# Minibinder substitutions against an SDR family oxidoreductase

The target was an SDR family NAD(P)-dependent oxidoreductase from the Acinetobacter calcoaceticus/baumannii complex.

Target sequence: VADVRSLESLETAMANAAQHFGKIDVVIANAGIGSTEALERMAPETFERTIDINLTGVFRTFRAAIPYVKQTQGYLLAVSSMAAFVHSPLNTHYTSSKAGVWALCDSLRLELKYLNIGVGSLHPTFFKTPLMDNIQNDPAGKAVWKGNSGIWKYISIEEVITGVVESIERRKDMT

Starting binder: SHKLSPRLFRAVLQAFYIFFLMNFAGEDSDGEEYQDFLQFMAEFMKMAPDDIDLDFEFDEDMSKQEFHDKMMNFLSQ

Structure prediction before any mutation:
């Protein structure tokens, strides 16, 4: 049982998986939670928790995975939490965490290249989610967005799966 | 829907199962997020090669323990 907020629990989960399967070739880090709130009204704890789960959680996951993917010359992939990656109003905490994950993956890729370990990041655009509904129903969101039309498109679960599979198969740096 | 080679399918499935262990196996995980994950897995299973014999039906009512047991059994082969 693992919790992205606990490095020890992630290390235990990785060790158990490696023992049972013999090896670990690919680890997918999930980058977390979202909510909507204007920055000027946002409780500091909301911002801090988003960074801790979405950004630091990726750090903890990859830190726990590296000893095992070293043995296999494996692949580490960071994926948004099944929701589309969004640069929009009411998302200052979420978009900041996702930009951090990009930077983390890029830097780690350089560190691990000499070991032939791949590091990728996958950033789907949008799903229809409660998070998107909140943005689209707020005055700031309405001023920027016109529902799910125009420059915004929701992608299907199938498209996300294809992106994940292709990233793993081809060891992509960024999708 | 594109069918994956058996080797790629097993590698991706193992990665998704480890993802499950890290994110959903605890008592604290949100039931809605697990249900979204099950829908995601159901869609992924459509890419399974025709020559892989899965001995279970994937449905929205699969408990976390049942998912764990089925994945462990299949991936240990």
């Amino acid at each position: 049982v693992a919790d992205v907020r606990s490095l020890e629990s992630l290390e235990t989960a990785m060790a158990n998986a490696a023992q049972h399967f013999g090896k670990i070739d690919v680890v997918i880090a999930n980058a977390g939670i979202g909510s909507t709130e204007a920055l000027e009204r946002m409780a500091p704890e909301t911002f801090e928790r988003t960074i801790d789960i979405n950004l630091t959680g990726v750090f903890r996951t990859f830190r726990a995975a590296i000893p095992y993917v070293k043995q296999t010359q494996g692949y580490l992939l960071a994926v948004s939490s099944m929701a589309a990656f969004v640069h929009s109003p009411l998302n200052t905490h979420y978009t900041s965490s996702k930009a951090g994950v990009w930077a983390l993956c890029d830097s780690l890729r350089l560190e691990l290249k000499y070991l032939n370990i791949g590091v990728g990041s996958l950033h789907p655009t949008f799903f229809k989610t409660p998070l998107m509904d909140n943005i689209q129903n707020d005055p700031a969101g309405k001023a920027v967005w016109k529902g799910n039309s125009g420059i915004w498109k929701y992608i299907s679960i199938e498209e996300v799966i294809t992106g994940v599979v292709e990233s793993i198969e081809r060891r992509k740096d960024m999708t | 829907s594109h069918k994956l080679s058996p080797r790629l399918f097993r590698a991706v499935l193992q990665a998704f199962y480890i993802f499950f262990l890290m994110n959903f196996a605890g008592e604290d995980s949100d039931g809605e997020e697990y249900q979204d994950f099950l829908q995601f897995m159901a869609e992924f299973m459509k890419m399974a090669p025709d020559d892989i014999d899965l001995d279970f039906e994937f449905d929205e009512d699969m408990s976390k323990q049942e998912f764990h047991d089925k994945m462990m059994n299949f991936l240990s082969q």

All structures and binding outcomes here were computed predictions, with nothing measured experimentally.

## Val12Ile + Ile18Leu

In the binder's first helix, Val12 lay against target Ile168, and Ile18 against target Met14, Ala17 and Ile24. The mutant was favored by the calculation and became the template, the design on which further substitutions were made. Ile12 also reached target Val165, while Leu18 kept Ala17 and Ile24 but left Met14. The extra carbon at position 12 may have filled the hydrophobic surface better, although neither substitution was tested alone.

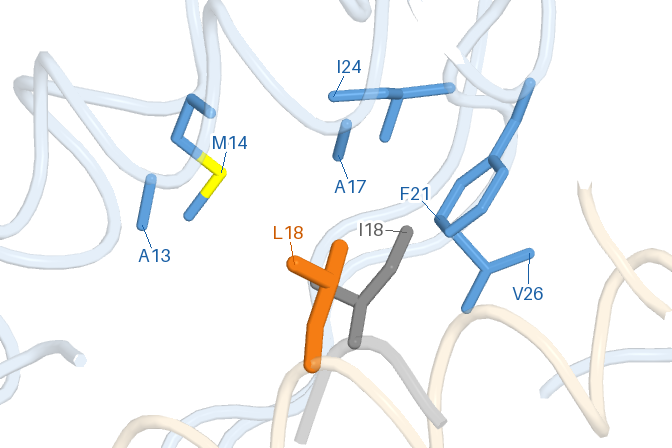
Ile18Leu near target Met14, Ala17 and Ile24, with the old side chain gray, the new one orange and target residues blue. Throughout, dashed lines are the polar contacts of just the one model drawn; only those that persist from model to model count as bonds in the text.

## Leu21Glu + Phe40Leu + Met47Phe

Binder Leu21 only grazed target Ala2. In the second helix, Phe40 covered target Ile157, Val160 and Ile161, and Met47 touched target Val165. Predicted affinity increased, and this mutant became the template. Leu40 added target Met82, Phe47 added target Ile161, and binder His2 gained a hydrogen bond to target Glu169. Glu21 remained marginal, so improved nonpolar packing by the second helix seemed the likelier explanation.

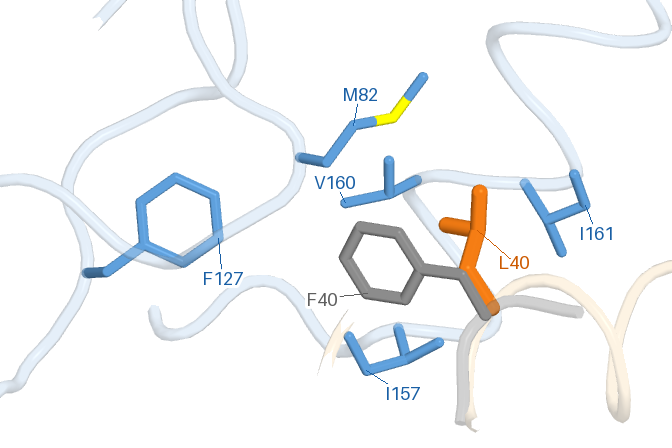
Phe40Leu beside target Met82, Ile157, Val160 and Ile161.

## His2Glu + Leu4Val

In the binder's N-terminal loop, His2 hydrogen-bonded to target Glu169 and Leu4 rested on target Val165. Predicted binding was essentially unchanged, so the template stayed. Glu2 had no lasting contact and Val4 only brushed Val165, which binder Ile12 now contacted. The hydrogen bond appeared dispensable, and Ile12 may have compensated for the shorter valine.

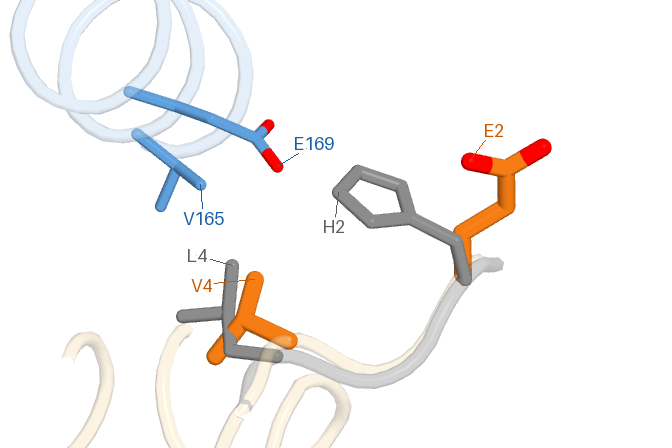
Leu4Val and His2Glu near target Val165 and Glu169.

## His2Lys + Phe19Tyr + Met22Leu + Ala25Ile

Binder His2 bonded to target Glu169, and Ala25 skimmed target Val1. Phe19 met target Ile28, Asn30 and Met82, while Met22 reached target Ala2, Leu10 and Thr61. The combination was predicted to impair binding and was dropped. Lys2 formed a salt bridge with Glu169, Tyr19 hydrogen-bonded to Asn30, and Ile25 settled on Val1. However, Tyr19 lost Met82 and Leu22 kept only Leu10, suggesting that the new bonds did not repay the lost packing.

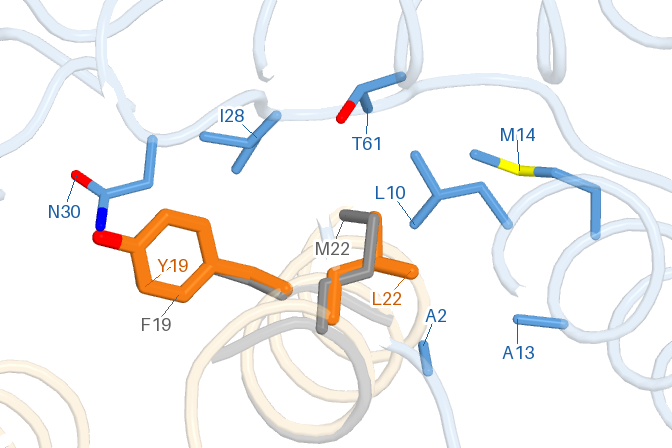
Met22Leu and Phe19Tyr near target Ala2, Leu10, Ile28, Asn30 and Thr61.

## Leu4Gly + Met22Gly

Binder Leu4 covered target Val165, and Met22 sat among target Ala2, Leu10 and Thr61. Predicted affinity decreased sharply, and the template was kept. Gly4 made no stable contact, Gly22 only skirted target Ala2, Asp3 and Val4, and binder His2 lost its hydrogen bond. Removing two hydrophobic side chains probably left gaps, and glycine may also have loosened the first helix.

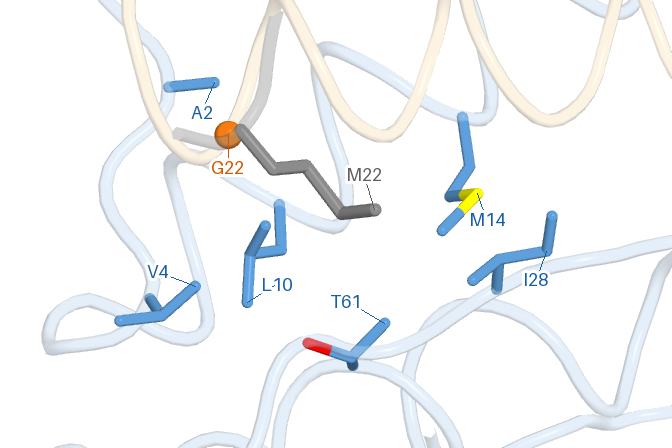
Met22Gly near target Ala2, Val4, Leu10 and Thr61.

## Ala15Ile + Phe44Asn

Binder Ala15 faced Val26 and Ile28 on a target strand, and Phe44 lay across Ile161 and Val165 on a target helix. The calculation strongly disfavored this mutant, which was discarded. It could not be placed reliably on the target, leaving no contacts to interpret. Isoleucine may have been too bulky for the space alanine occupied, or polar asparagine may have been a poor substitute for a ring on a hydrophobic patch.

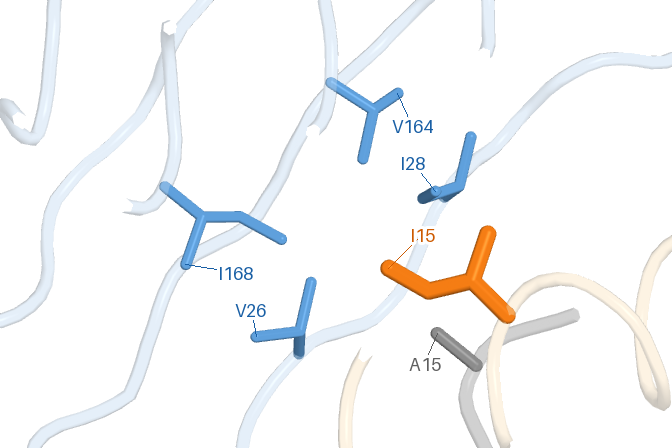
Ala15Ile near target Val26, Ile28, Val164 and Ile168.

## Phe16Ile + Tyr17Phe + Asp36Arg

Binder Phe16 bridged target Ile28 and Ile161, Tyr17 leaned on target Phe21, and Asp36 lay at the fringe near target Ala83 and Ile157. These substitutions were predicted to impair binding and were not retained. Phe17 preserved its contact and Arg36 stayed peripheral, but Ile16 scarcely reached either partner. Binder Phe19 and Leu40 also lost target Met82. Position 16 plausibly needed the reach of its ring.

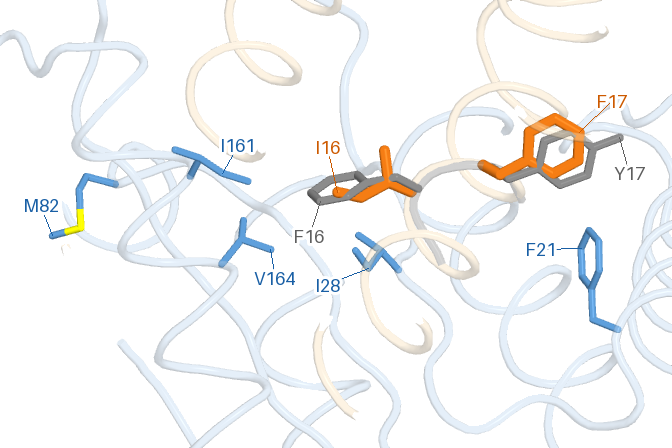
Phe16Ile and Tyr17Phe near target Phe21, Ile28 and Ile161.

## Ile12Tyr + Phe16Thr + Leu75Ile

Binder Ile12 touched target Ile168, Phe16 touched target Ile28 and Ile161, and Leu75, in the third helix, touched target Phe21. Predicted affinity fell steeply, so the template stood. The model found no trustworthy arrangement for the complex. Crowding by tyrosine or a cavity left by threonine could have been responsible, but the three effects could not be separated.

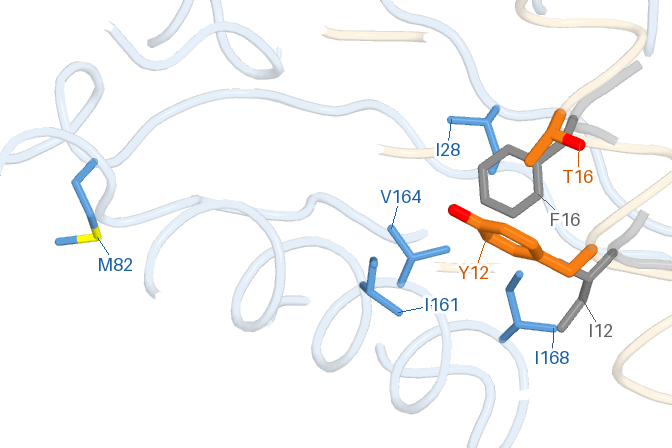
Ile12Tyr and Phe16Thr near target Ile28, Ile161 and Ile168.

## Leu8Phe + Leu75Asp

Binder Leu8 lay along target Glu169, and Leu75 against target Phe21. The pair was disfavored by the calculation and set aside. Phe8 left Glu169 and only grazed target Ile168, while Asp75 stayed on Phe21. Binder Met72 gained a backbone hydrogen bond with target His20, but Leu18 lost target Ala17 and Ile24. Poorer packing and a carboxylate against an aromatic ring were both plausible costs.

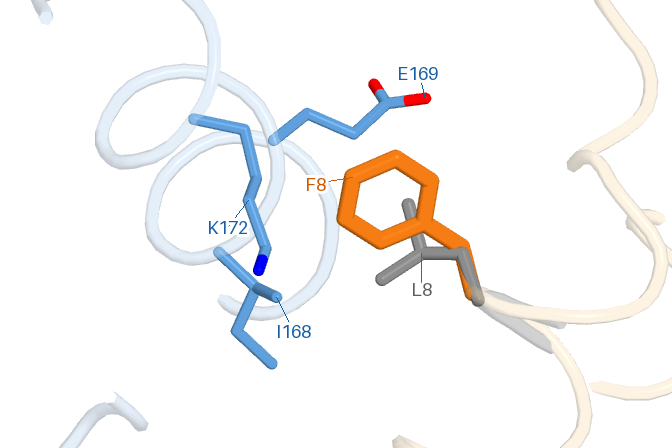
Leu8Phe near target Ile168, Glu169 and Lys172.

## Glu21Leu + Asp30Ser + Glu43Val + Asp50Pro

Binder Glu21 brushed target Ala2, and the loop residues Asp30 and Asp50 had no persistent partners. Glu43 touched target Ile157 and Glu158, putting two negative charges close together. The calculation was indifferent to this mutant, and the template remained. Val43 removed that charge pairing and added target Ile161, and Leu21 made a backbone hydrogen bond with Ala2. Salt bridges joined binder Asp28 to target Arg5 and binder Lys46 to target Glu158, while binder Leu40 lost target Val160. The contacts did not explain why these apparent gains brought no benefit.

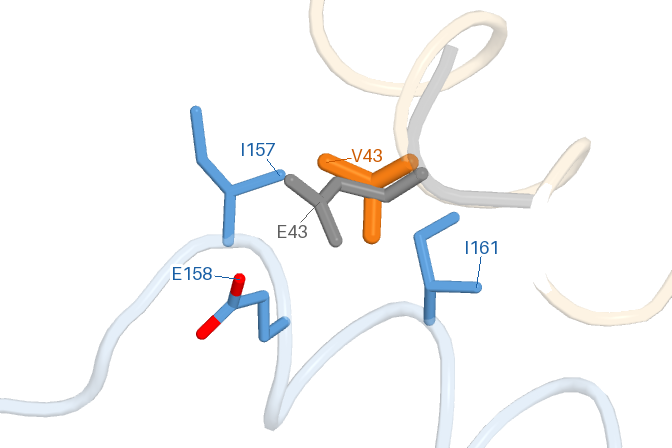
Glu43Val beside target Ile157, Glu158 and Ile161.

## Leu4Ile + Glu21Asp

Binder Leu4 contacted target Val165, and Glu21 sat just within reach of target Ala2. Predicted affinity held about level, and the template was unchanged. Ile4 kept Val165, now joined by binder Ile12, while Asp21 and binder Ala25 met target Val1. Both substitutions conserved side-chain character, which probably accounted for their tolerance.

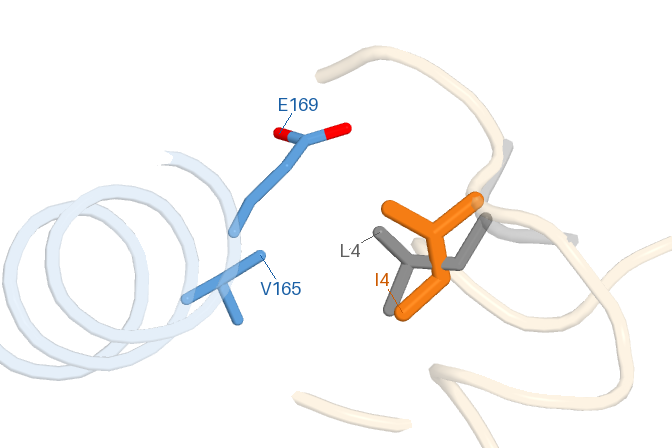
Leu4Ile near target Val165 and Glu169.

## Gln14Leu + Leu18Ile + Met22Arg + Asn23Pro

Binder Gln14 touched target Phe21, and Leu18 touched target Met14, Ala17 and Ile24. Met22 occupied the site formed by target Ala2, Leu10 and Thr61, and Asn23 hydrogen-bonded to target Asn30. Predicted affinity decreased, and the mutant was dropped. Leu14 and Ile18 kept their partners, but the binder shifted. Arg22 turned to Asn30, Pro23 lost the hydrogen bond, and binder Phe19 traded its usual contacts for Ala2 and Leu10. A charge at a largely nonpolar site and a proline in the helix were the likeliest causes.

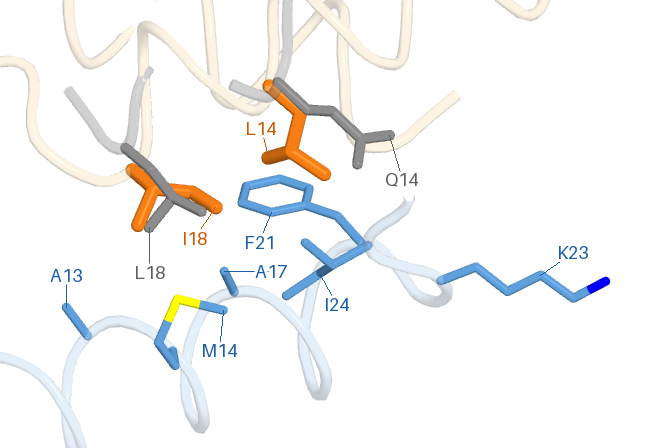
Leu18Ile and Gln14Leu near target Met14, Ala17, Phe21 and Ile24.

## Ala25Leu + Leu40Val + Leu75Phe

Binder Ala25 skimmed target Val1, Leu40 spanned target Met82, Ile157, Val160 and Ile161, and Leu75 met target Phe21. The calculation disfavored the mutant, leaving the template in place. Leu25 gained nothing, and the shorter Val40 lost Met82 and Val160. Phe75 kept Phe21, but binder Met72 lost it. Valine may have underfilled its site, or the new ring may have crowded its neighbor.

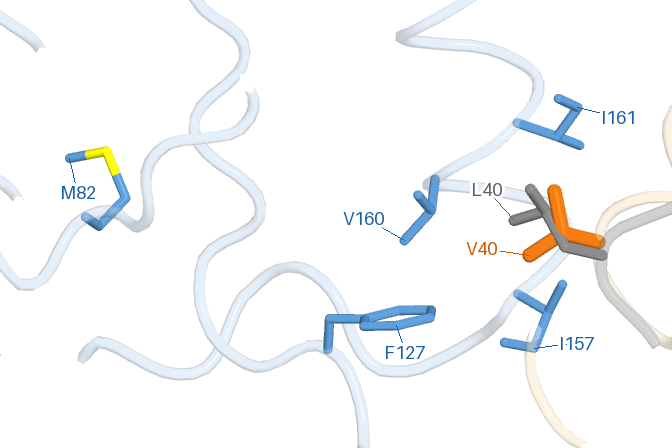
Leu40Val beside target Met82, Ile157, Val160 and Ile161.

## Tyr17Gln + Glu21Trp

Binder Tyr17 rested on target Phe21, and Glu21 had only a glancing contact with target Ala2. Predicted binding changed little, so neither substitution was adopted. Gln17 still touched Phe21, and Trp21 reached target Ala17 and Phe21, while binder Leu18 lost target Ile24. The new ring may have offset the one removed, or both positions may have mattered little.

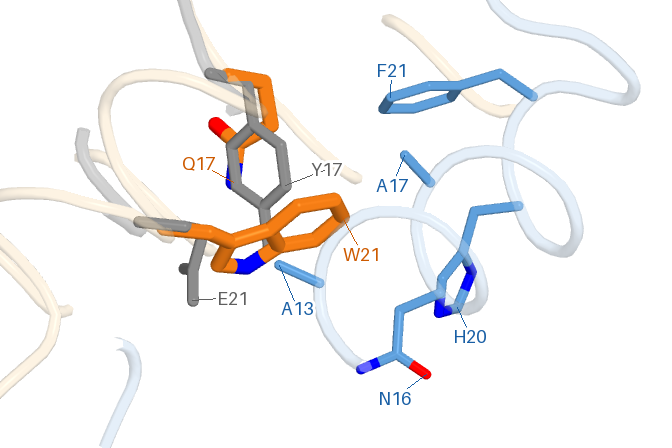
Glu21Trp and Tyr17Gln near target Ala17, His20 and Phe21.

## Leu4Asn + Gly26Ala

In the binder's loops, Leu4 covered target Val165 and Gly26 hardly reached target Val1. The pair was predicted to impair binding and was discarded. Ala26 contacted Val1, but Asn4 only brushed Val165, and binder Phe19 and Leu40 lost target Met82. Since valine had been tolerated at position 4 with similarly light contact, asparagine's polarity or the loss of a flexible glycine seemed more likely to blame.

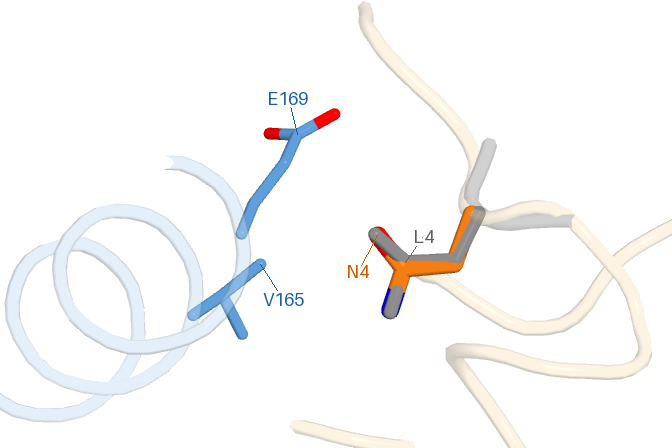
Leu4Asn near target Val165 and Glu169.

## Met22Ile + Asp50Pro + Asp51Gly + Met72Phe

Binder Met22 contacted target Ala2, Leu10 and Thr61, and Met72 contacted target His20 and Phe21. Asp50 and Asp51 had no lasting target partners. The mutant was predicted to improve binding and became the template. Ile22 kept Ala2 and Leu10, Phe72 kept both partners, and Pro50 and Gly51 stayed off the interface. With no new contacts, the reason was unclear. Aromatic packing by Phe72, less flexible side chains or a more favorable loop could each have contributed.

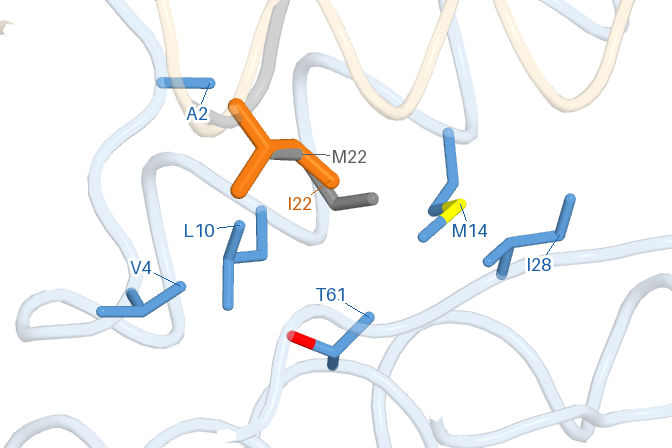
Met22Ile near target Ala2, Leu10 and Thr61.

## Leu8Glu + Ile22Glu + Leu40Lys

Binder Leu8 touched target Glu169, Ile22 touched target Ala2 and Leu10, and Leu40 now touched target Ile157 and Ile161. The calculation heavily disfavored this mutant, and it was not kept. The binder moved, and Glu8 sat near the like charge of Glu169. Glu22 hydrogen-bonded to target Thr61 and the Asn30 backbone, and Lys40 to the target Ile155 backbone. Binder Ile12 lost target Ile168, and binder Phe16 lost Ile161. The hydrogen bonds probably could not offset charge repulsion and disrupted hydrophobic packing.

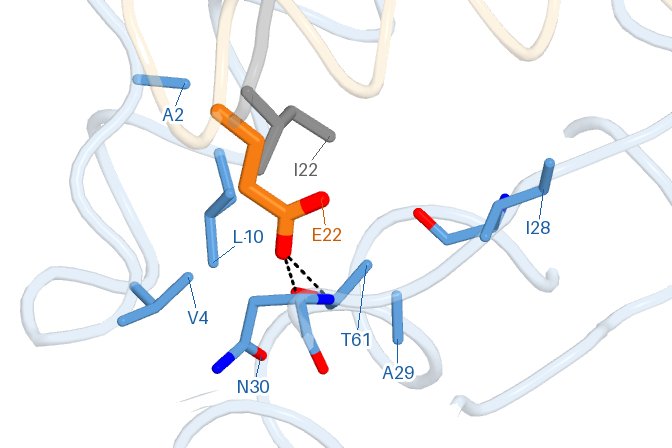
Ile22Glu near target Ala2, Val4, Leu10, Asn30 and Thr61.

## The resulting design

The best design carried Val12Ile + Ile18Leu + Leu21Glu + Met22Ile + Phe40Leu + Met47Phe + Asp50Pro + Asp51Gly + Met72Phe. It was strongly favored over the starting binder by the calculation, and its interface was modelled with confidence.

Final binder: SHKLSPRLFRAILQAFYLFFEINFAGEDSDGEEYQDFLQLMAEFMKFAPPGIDLDFEFDEDMSKQEFHDKMFNFLSQ

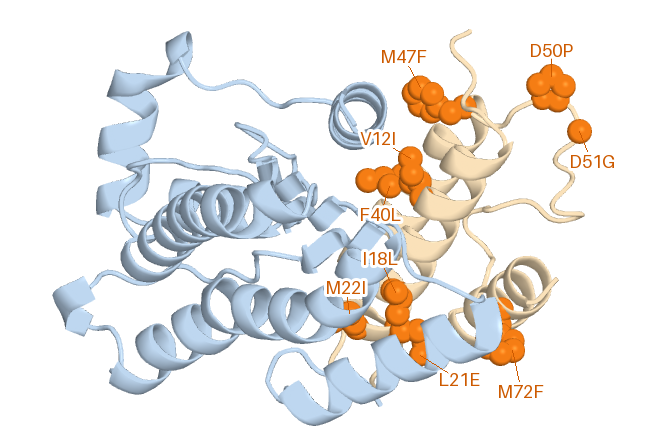
The whole final complex, with the target pale blue, the binder pale orange and side chains that differ from the start as orange spheres.

## What the predictions favored

The predictions favored a broad hydrophobic face, though substitutions always came in groups and individual preferences remained inferences. On the first helix, this meant a small Ala15 and aromatic Phe16 and Phe19 around target Ile28. Aliphatic side chains flanked them: Ile12 on target Ile168, Leu18 on target Ala13 and Ala17, and Ile22 on target Ala2 and Leu10.

Binder Leu40, Phe44 and Phe47 covered the target's Ile157, Ile161 and Val165 patch, with an aliphatic residue at position 4 alongside. Binder Phe72 and Leu75 supplied nonpolar packing around target Phe21.

Binder Asn23 hydrogen-bonded to target Asn30 and binder Asp28 paired with target Arg5, but extra polar bonds never rescued lost packing. Binder positions 17, 21 and 43 appeared permissive.

The predictions argued against charges at binder positions 8, 22, 40 and 75, glycine or proline in the first helix, added bulk at 15, a large ring at 12, and smaller or polar replacements for Phe16 and Phe44.